Researcher: The target is phosphoglycolate phosphatase from Gammaproteobacteria.

Target sequence: MNIKQIDLTGVKGVIFDLDGTLVESSLNFTKMRDDVGCPHDQDILTFVDALSCVRTKANAHNAILRHELEDAQNAKWLEIGKAMIEKVQAHNLPMAIVTRNCRQATAIKVANNGIPIDYVLTREDAPAKPDPTALLMVANTWQLQPEDCLYVGDFIYDQQAAENAGMKWFLV

Starting binder: SVSEKDLRRLKLYAKLLVEAAEEFAKAAKDAQSGSKEAEKKLETAEKDLEILIEFFEKQLEKVKAEA

Predicted complex (target, then binder):
């Protein structure tokens, strides 16, 4: 069984997660959480958004940005991600990226690897997965029904976001 | 000699710096209203810009060392 086969039957557009799907990620979430004082069982972005002190919140965003930029400098294509994009291109389907990464780190990862996807939504564009908003924004832009879209990710939040949007999904 | 990859990365960081400076300028104008939300965005924009300057400078040093 070839584990990288995606089923494009009935699919009219494909959305990819970035980290763990298209590119490798070396983010140390334990250290990131420690640096901002986030408990290890909480979502770091939600925790930081809830901070009341302006200086503390800005310092937390700064720490997260530094970790993401350092990771982005070295992130390489995953062969399975490259193969999936090539298959989607062969079917002439529109592609998008939806990621929890910030705009800057995403731009670096896409540019450094020559990822051929122009439509990109990042952390700044919509509530984080498993919230379906970013996925629904893409479907709306494509003028597609959610059930005609495929979301490809690598983690349970990706599956949950797709289910919440009414989309097909595949986990790598 | 200077690698094409490192030159491309230098140009990318310069582009990101311009965008961060634009966000800082917009946030500074919005903060003139006295809004707490606008002031929060301004502090974040300033820190983002500072980090990108650091990354640009490191990349520039790398390119200079290759030349």
């Amino acid at each position: 069984m070839n584990i990288k086969q995606i089923d494009l039957t009935g699919v009219k557009g494909v959305i990819f997660d970035l980290d763990g799907t298209l590119v490798e990620s070396s983010l140390n979430f334990t250290k990131m959480r420690d640096d901002v004082g986030c408990p290890h069982d909480q979502d770091i972005l939600t925790f930081v958004d809830a901070l009341s002190c302006v200086r503390t919140k800005a310092n937390a965003h700064n720490a997260i940005l530094r970790h993401e930029l350092e990771d982005a400098q070295n992130a390489k294509w995953l062969e399975i991600g490259k193969a999936m994009i090539e298959k989607v291109q062969a079917h002439n389907l529109p592609m998008a990226i939806v990621t929890r990464n910030c705009r800057q780190a995403t731009a670096i990862k896409v540019a450094n690897n020559g990822i051929p996807i122009d439509y990109v939504l990042t952390r700044e564009d919509a509530p984080a997965k498993p919230d379906p908003t970013a996925l629904l924004m893409v479907a709306n832009t494509w003028q597609l029904q959610p059930e005609d879209c495929l979301y490809v990710g690598d983690f349970i939040y990706d599956q949950q976001a797709a289910e919440n949007a009414g989309m097909k999904w595949f986990l790598v | 000699s200077v690698s094409e990859k490192d030159l491309r990365r230098l140009k990318l960081y310069a582009k990101l710096l311009v965008e961060a400076a634009e966000e800082f300028a917009k946030a500074a104008k919005d903060a003139q209203s006295g809004s707490k939300e606008a002031e929060k965005k301004l502090e974040t924009a300033e820190k983002d810009l500072e980090i990108l300057i650091e990354f640009f400078e490191k990349q520039l040093e790398k390119v200079k060392a290759e030349a």

All structures and binding effects discussed here are computed rather than measured.

The first trial changes the binder's second helix: L to E at position 52 and F to Y at position 55. What happens?

Modeller: The pair is expected to hurt binding. Neither the start nor the variant docks in a reliable way, so contacts cannot explain why. The start remains the parent sequence, the best design so far, on which each new trial builds.

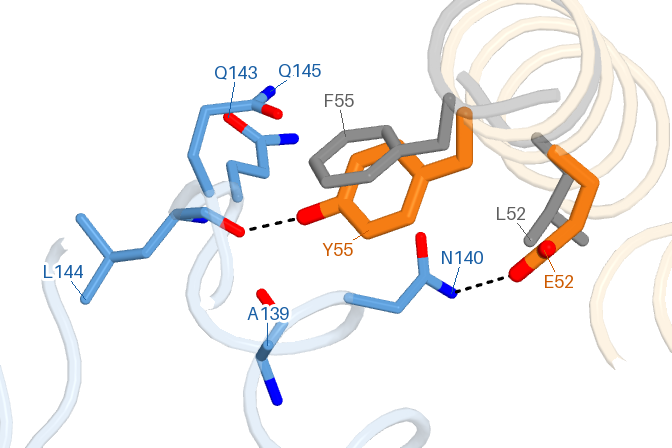
L to E at position 52 and F to Y at position 55, with the old binder overlaid on the new pose, old side chains gray, new ones orange, and target A139, N140, Q143, L144 and Q145 blue. Each close-up shows one of several predicted models, with close polar atoms joined by dashes; the text follows the consensus of the predictions, so the two can differ.

Researcher: What about R to H at position 9, in the first helix, with E to W at position 43, in the second?

Modeller: Predicted binding is about the same, so neither is kept. The variant does have a defined interface: H9 rests against target Q73 and N112 and hydrogen-bonds to N112, while W43 meets target V54. Those contacts bring no clear advantage.

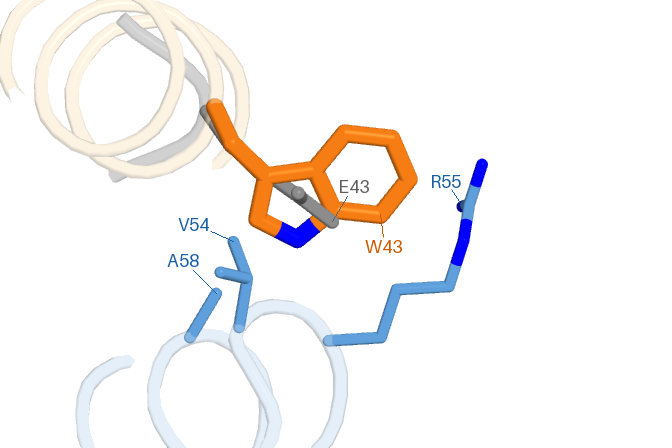
E to W at position 43, with target V54, R55 and A58.

Researcher: And F to L at position 55 alone?

Modeller: That substitution is expected to hurt and is dropped. Leucine is hydrophobic but smaller than phenylalanine, so the ring may matter, though neither design is placed reliably enough to tell.

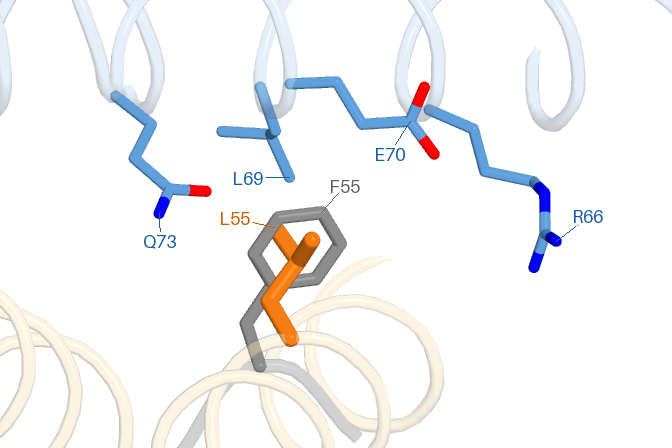
F to L at position 55, with target R66, L69, E70 and Q73.

Researcher: How do E to Q at position 43 and D to Q at position 48 fare?

Modeller: They are expected to hurt, and the parent sequence stays. Both replace acids on the second helix with neutral amides, but the docking remains uncertain and offers no explanation.

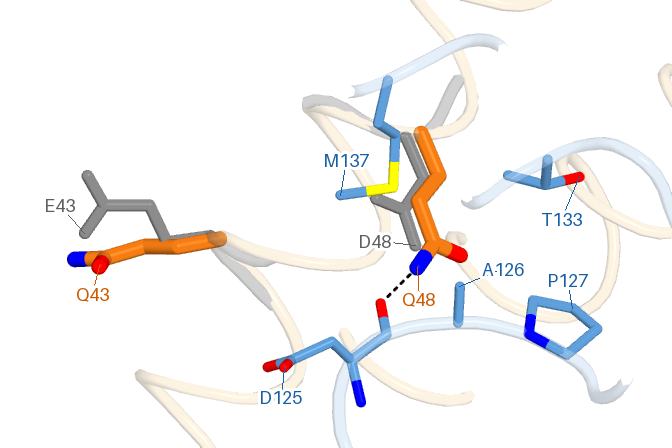
E to Q at position 43 and D to Q at position 48, with the old binder overlaid on the new pose, beside target D125, A126, P127, T133 and M137.

Researcher: Next is E to D at position 23, in the first helix, with F to A at position 55.

Modeller: This too is expected to hurt and is set aside. One substitution shortens an acid and the other removes an aromatic ring. Their effects cannot be separated, and there is no dependable pose to interpret.

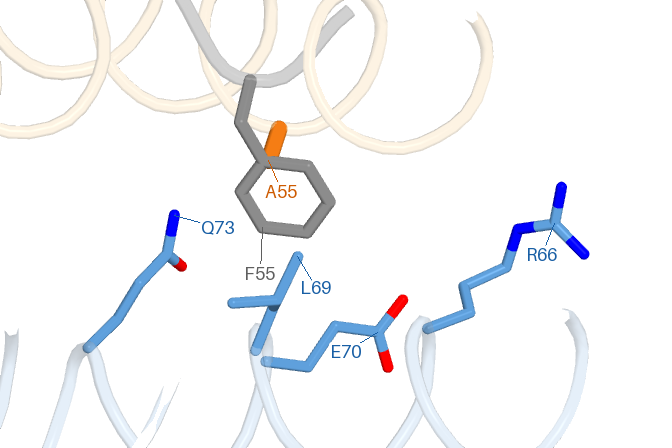
F to A at position 55, with target R66, L69, E70 and Q73.

Researcher: What of Y to F at position 13 and E to I at position 54?

Modeller: Together they are expected to hurt, so the start is retained. The first helix loses a hydroxyl and the second a negative charge, but the binder's placement is too uncertain to say what either touches.

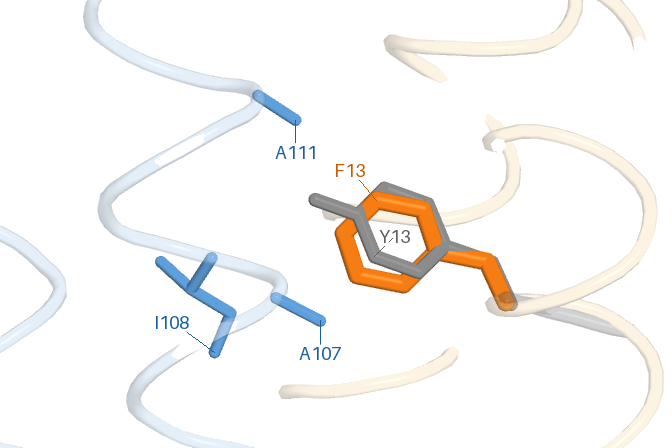
Y to F at position 13, with the old binder overlaid on the new pose, beside target A107, I108 and A111.

Researcher: What does K to E at position 40, in the second helix, do?

Modeller: It is expected to help, and E40 enters the parent sequence. The binder now has a defined pose, with E40 lying against target V54 and K57 and forming a salt bridge to K57. The charge reversal plausibly turns repulsion between lysines into attraction.

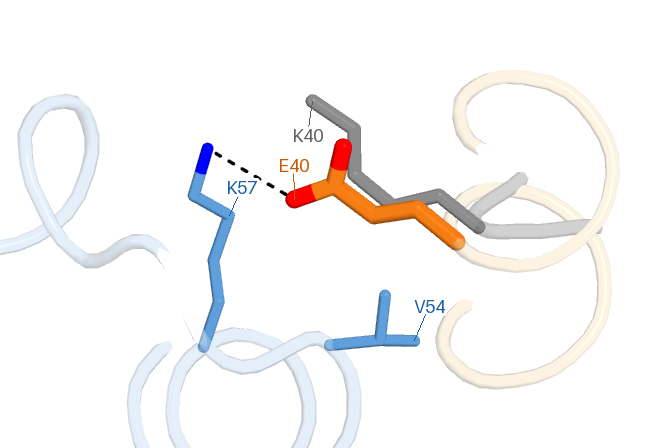
K to E at position 40, with target V54 and K57.

Researcher: On that background, what about E to T at position 39 and D to T at position 48, on the same helix?

Modeller: Little change is expected, and neither is adopted. E39 only grazes target V54, and T39 has no consistent partner. Position 48 sits against target L65 with either side chain. Binder K47 loses its contacts with target A58, N59 and N62, without an evident net cost.

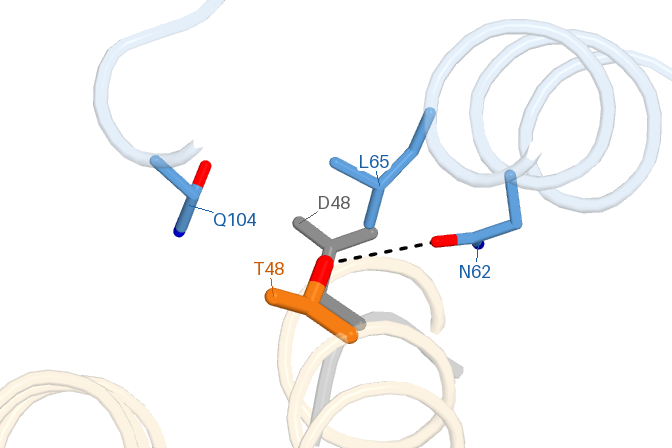
D to T at position 48, with target N62, L65 and Q104.

Researcher: And E to D at position 54?

Modeller: Shortening this acid is expected to hurt, so E54 stays. Both versions form a salt bridge with target R66, but binder K36 loses its contact with target V54. Perhaps the shorter side chain reaches R66 only by shifting the second helix.

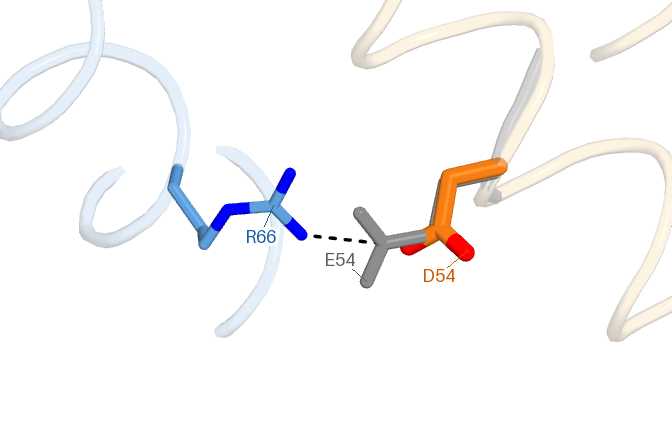
E to D at position 54, with target R66.

Researcher: What follows from R to L at position 9 with E to D at position 50?

Modeller: These are expected to help greatly, and both are carried forward. R9 hydrogen-bonds to the backbone of target Q73, whereas L9 settles against target I108, a good hydrophobic match. Position 50, in the second helix, makes no lasting target contact either way. That points to the leucine, although this trial does not isolate it.

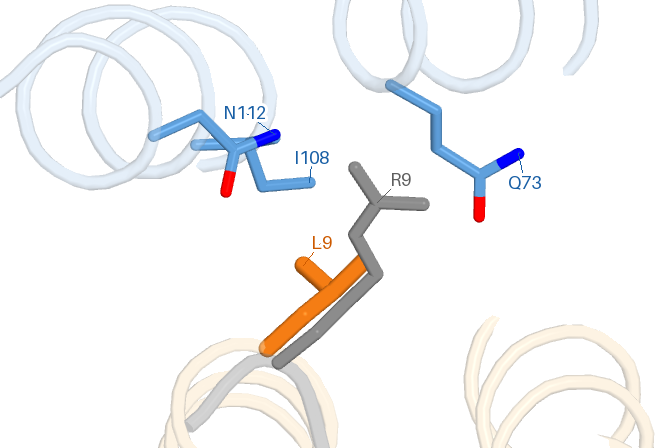
R to L at position 9, with target Q73, I108 and N112.

Researcher: How about Y to H at position 13 and L to E at position 16, both in the first helix?

Modeller: The combination is expected to hurt badly and is discarded. Y13 lies against target Q73 and I108 and hydrogen-bonds to Q73, while H13 keeps only I108. L16 touches target Q104 and I108, while E16 keeps Q104 and trades I108 for a salt bridge with target R103.

Elsewhere, the first helix gains contacts with target A111 and N112, and binder E43 loses its salt bridge to target R55. Poorer hydrophobic cover of I108 and the lost hydrogen bond may outweigh the gains.

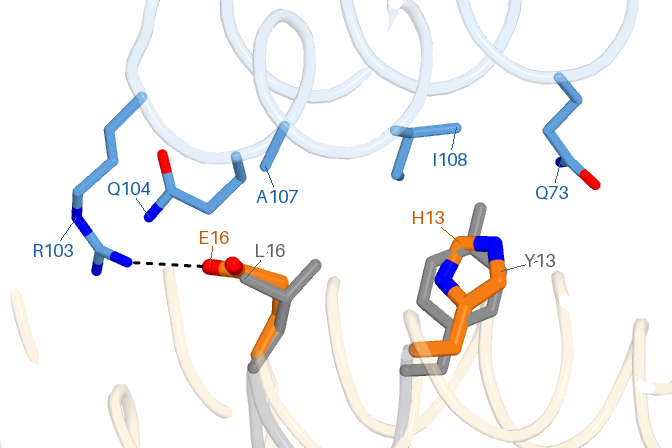
Y to H at position 13 and L to E at position 16, with target Q73, R103, Q104, A107 and I108.

Researcher: What happens with E to A at position 43 and D to T at position 48?

Modeller: They are expected to help, and both join the parent sequence. E43 contacts target V54 and A58 and forms a salt bridge with target R55, whereas A43 merely brushes V54 and A58. T48 meets target L65, as D48 does. The contacts do not explain the gain. Alanine favors helices, and threonine may suit a leucine neighbor better than an acid does, but T48 brings no net benefit in its earlier pairing with T39.

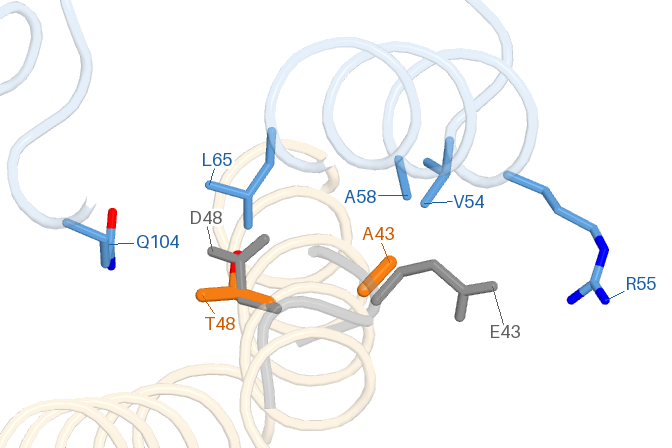
E to A at position 43 and D to T at position 48, with target V54, R55, A58, L65 and Q104.

Researcher: And E to K at position 54?

Modeller: Reversing this charge is expected to hurt, so it is not kept. The salt bridge to target R66 disappears, K54 finds no stable partner, and binder I51 loses contact with target N62. Taken with the aspartate result, this suggests that both glutamate's charge and its reach matter.

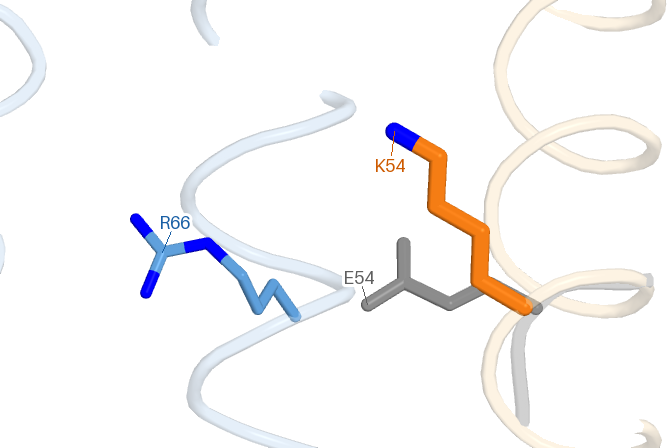
E to K at position 54, with target R66.

Researcher: What about T to F at position 48 with F to W at position 55?

Modeller: That is expected to hurt severely, and the parent sequence stands. T48 rests on target L65, and F55 lies across target R66, L69, E70 and Q73. With both enlarged, the binder no longer docks reliably. Crowding is a possible cause, though it cannot be assigned to either position.

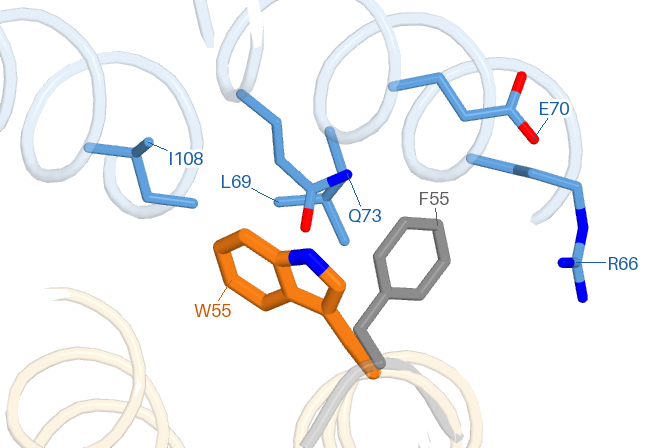
F to W at position 55, with the variant overlaid on the earlier design's pose, beside target R66, L69, E70, Q73 and I108.

Researcher: Next come T to I at position 44 and I to V at position 51, both in the second helix.

Modeller: The pair is expected to help and is carried forward. T44 only skims target A58 and H61, while the larger, nonpolar I44 sits against them. V51 keeps the contacts of I51 with target N62 and L65 and adds R66. Binder F55 loses target Q73, and binder K58 is no longer near the like charge of R66. Better fit and less repulsion could both contribute, with neither substitution tested alone.

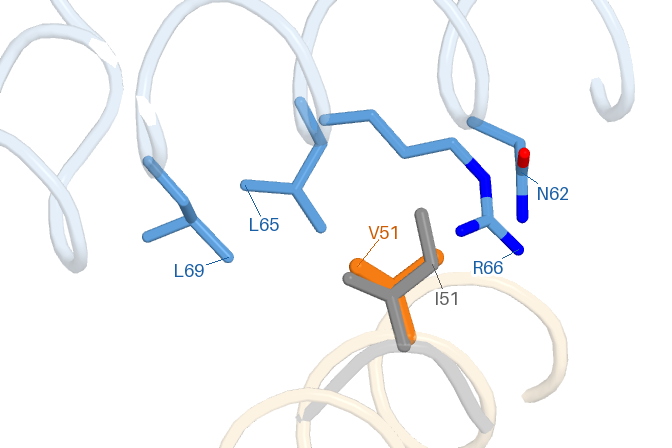
I to V at position 51, with target N62, L65, R66 and L69.

Researcher: What does L to V at position 12, in the first helix, change?

Modeller: It is expected to make little difference, so L12 stays. Both side chains touch target I108, and valine adds target A107. Binder R8 gains a hydrogen bond to the backbone of target A111, and binder F55 regains target Q73. Extra contacts need not mean stronger predicted binding.

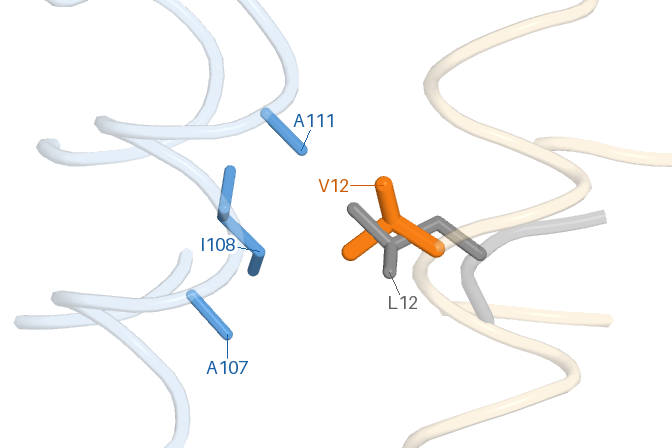
L to V at position 12, with target A107, I108 and A111.

Researcher: And I to L at position 44 with V to G at position 51?

Modeller: Those substitutions are expected to hurt and are dropped. L44 keeps target H61 but loses A58. G51 makes only glancing contact with target N62, L65 and L69, although binder L52 and F55 pick up target L69 and Q73, respectively. Glycine probably leaves a gap and weakens the helix, but L44 may share the blame.

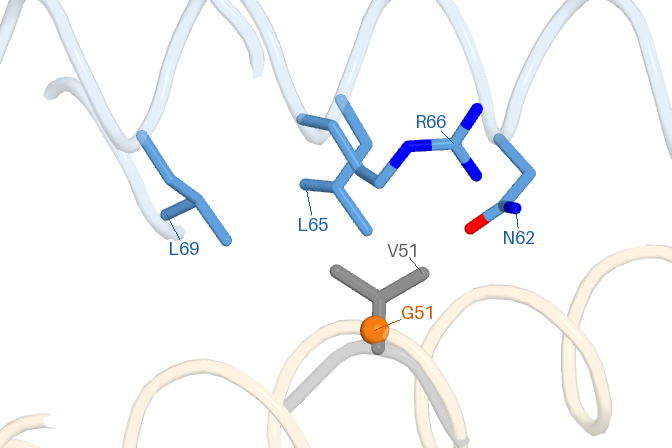
V to G at position 51, with target N62, L65, R66 and L69.

Researcher: How do E to D at position 23 and V to F at position 51 fare?

Modeller: They are expected to hurt a great deal, and neither is kept. D23 forms a salt bridge with target R103, which E23 hardly reaches. F51 retains target L65 and R66 but exchanges N62 for L69. Binder L9 and Y13 stop pressing against target Q73, while binder F55 gains Q73 and loses R66. The bulky ring may disturb how both helices sit, though its effect is not isolated.

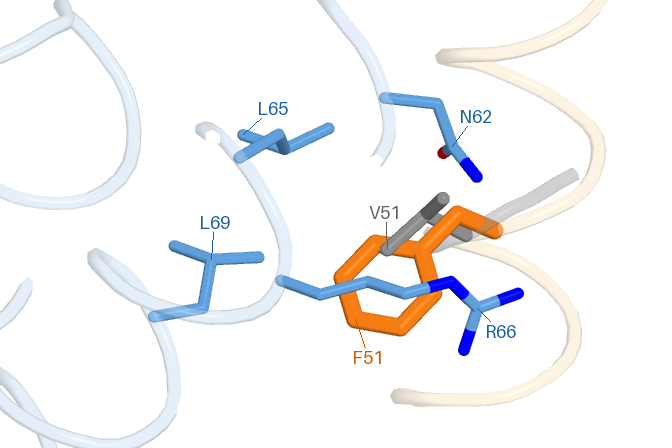
V to F at position 51, with target N62, L65, R66 and L69.

Researcher: Which design is best overall?

Modeller: The one carrying L9, E40, A43, I44, T48, D50 and V51. Together these are expected to help greatly relative to the start, and the interface is predicted with confidence.

Final binder: SVSEKDLRLLKLYAKLLVEAAEEFAKAAKDAQSGSKEAEEKLAIAEKTLDVLIEFFEKQLEKVKAEA

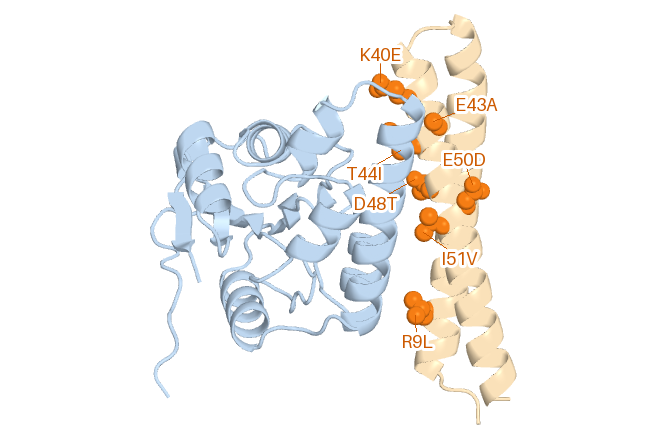
The whole final complex, with the target pale blue, the binder pale orange and side chains that differ from the start as orange spheres.

Researcher: What does this target want from a binder?

Modeller: On the binder's first helix, the predictions favor hydrophobic side chains around target I108: leucine at 9 and 16, leucine or valine at 12, and tyrosine at 13, which also hydrogen-bonds to target Q73.

On the second helix, they favor glutamates at 40 and 54, paired with target K57 and R66. Between these, isoleucine at 44 fits target A58 and H61, while compact threonine at 48 and valine at 51 meet target L65. Binder F55 covers target R66, L69 and E70, and binder K36 and K47 hydrogen-bond to the target's S52 backbone and N59, respectively.

The predictions argue against shortening or reversing the acid at 54 and against replacing F55. From paired substitutions, they also disfavor histidine at 13 with an acid at 16, glycine or phenylalanine at 51, and added bulk at 48 and 55 together.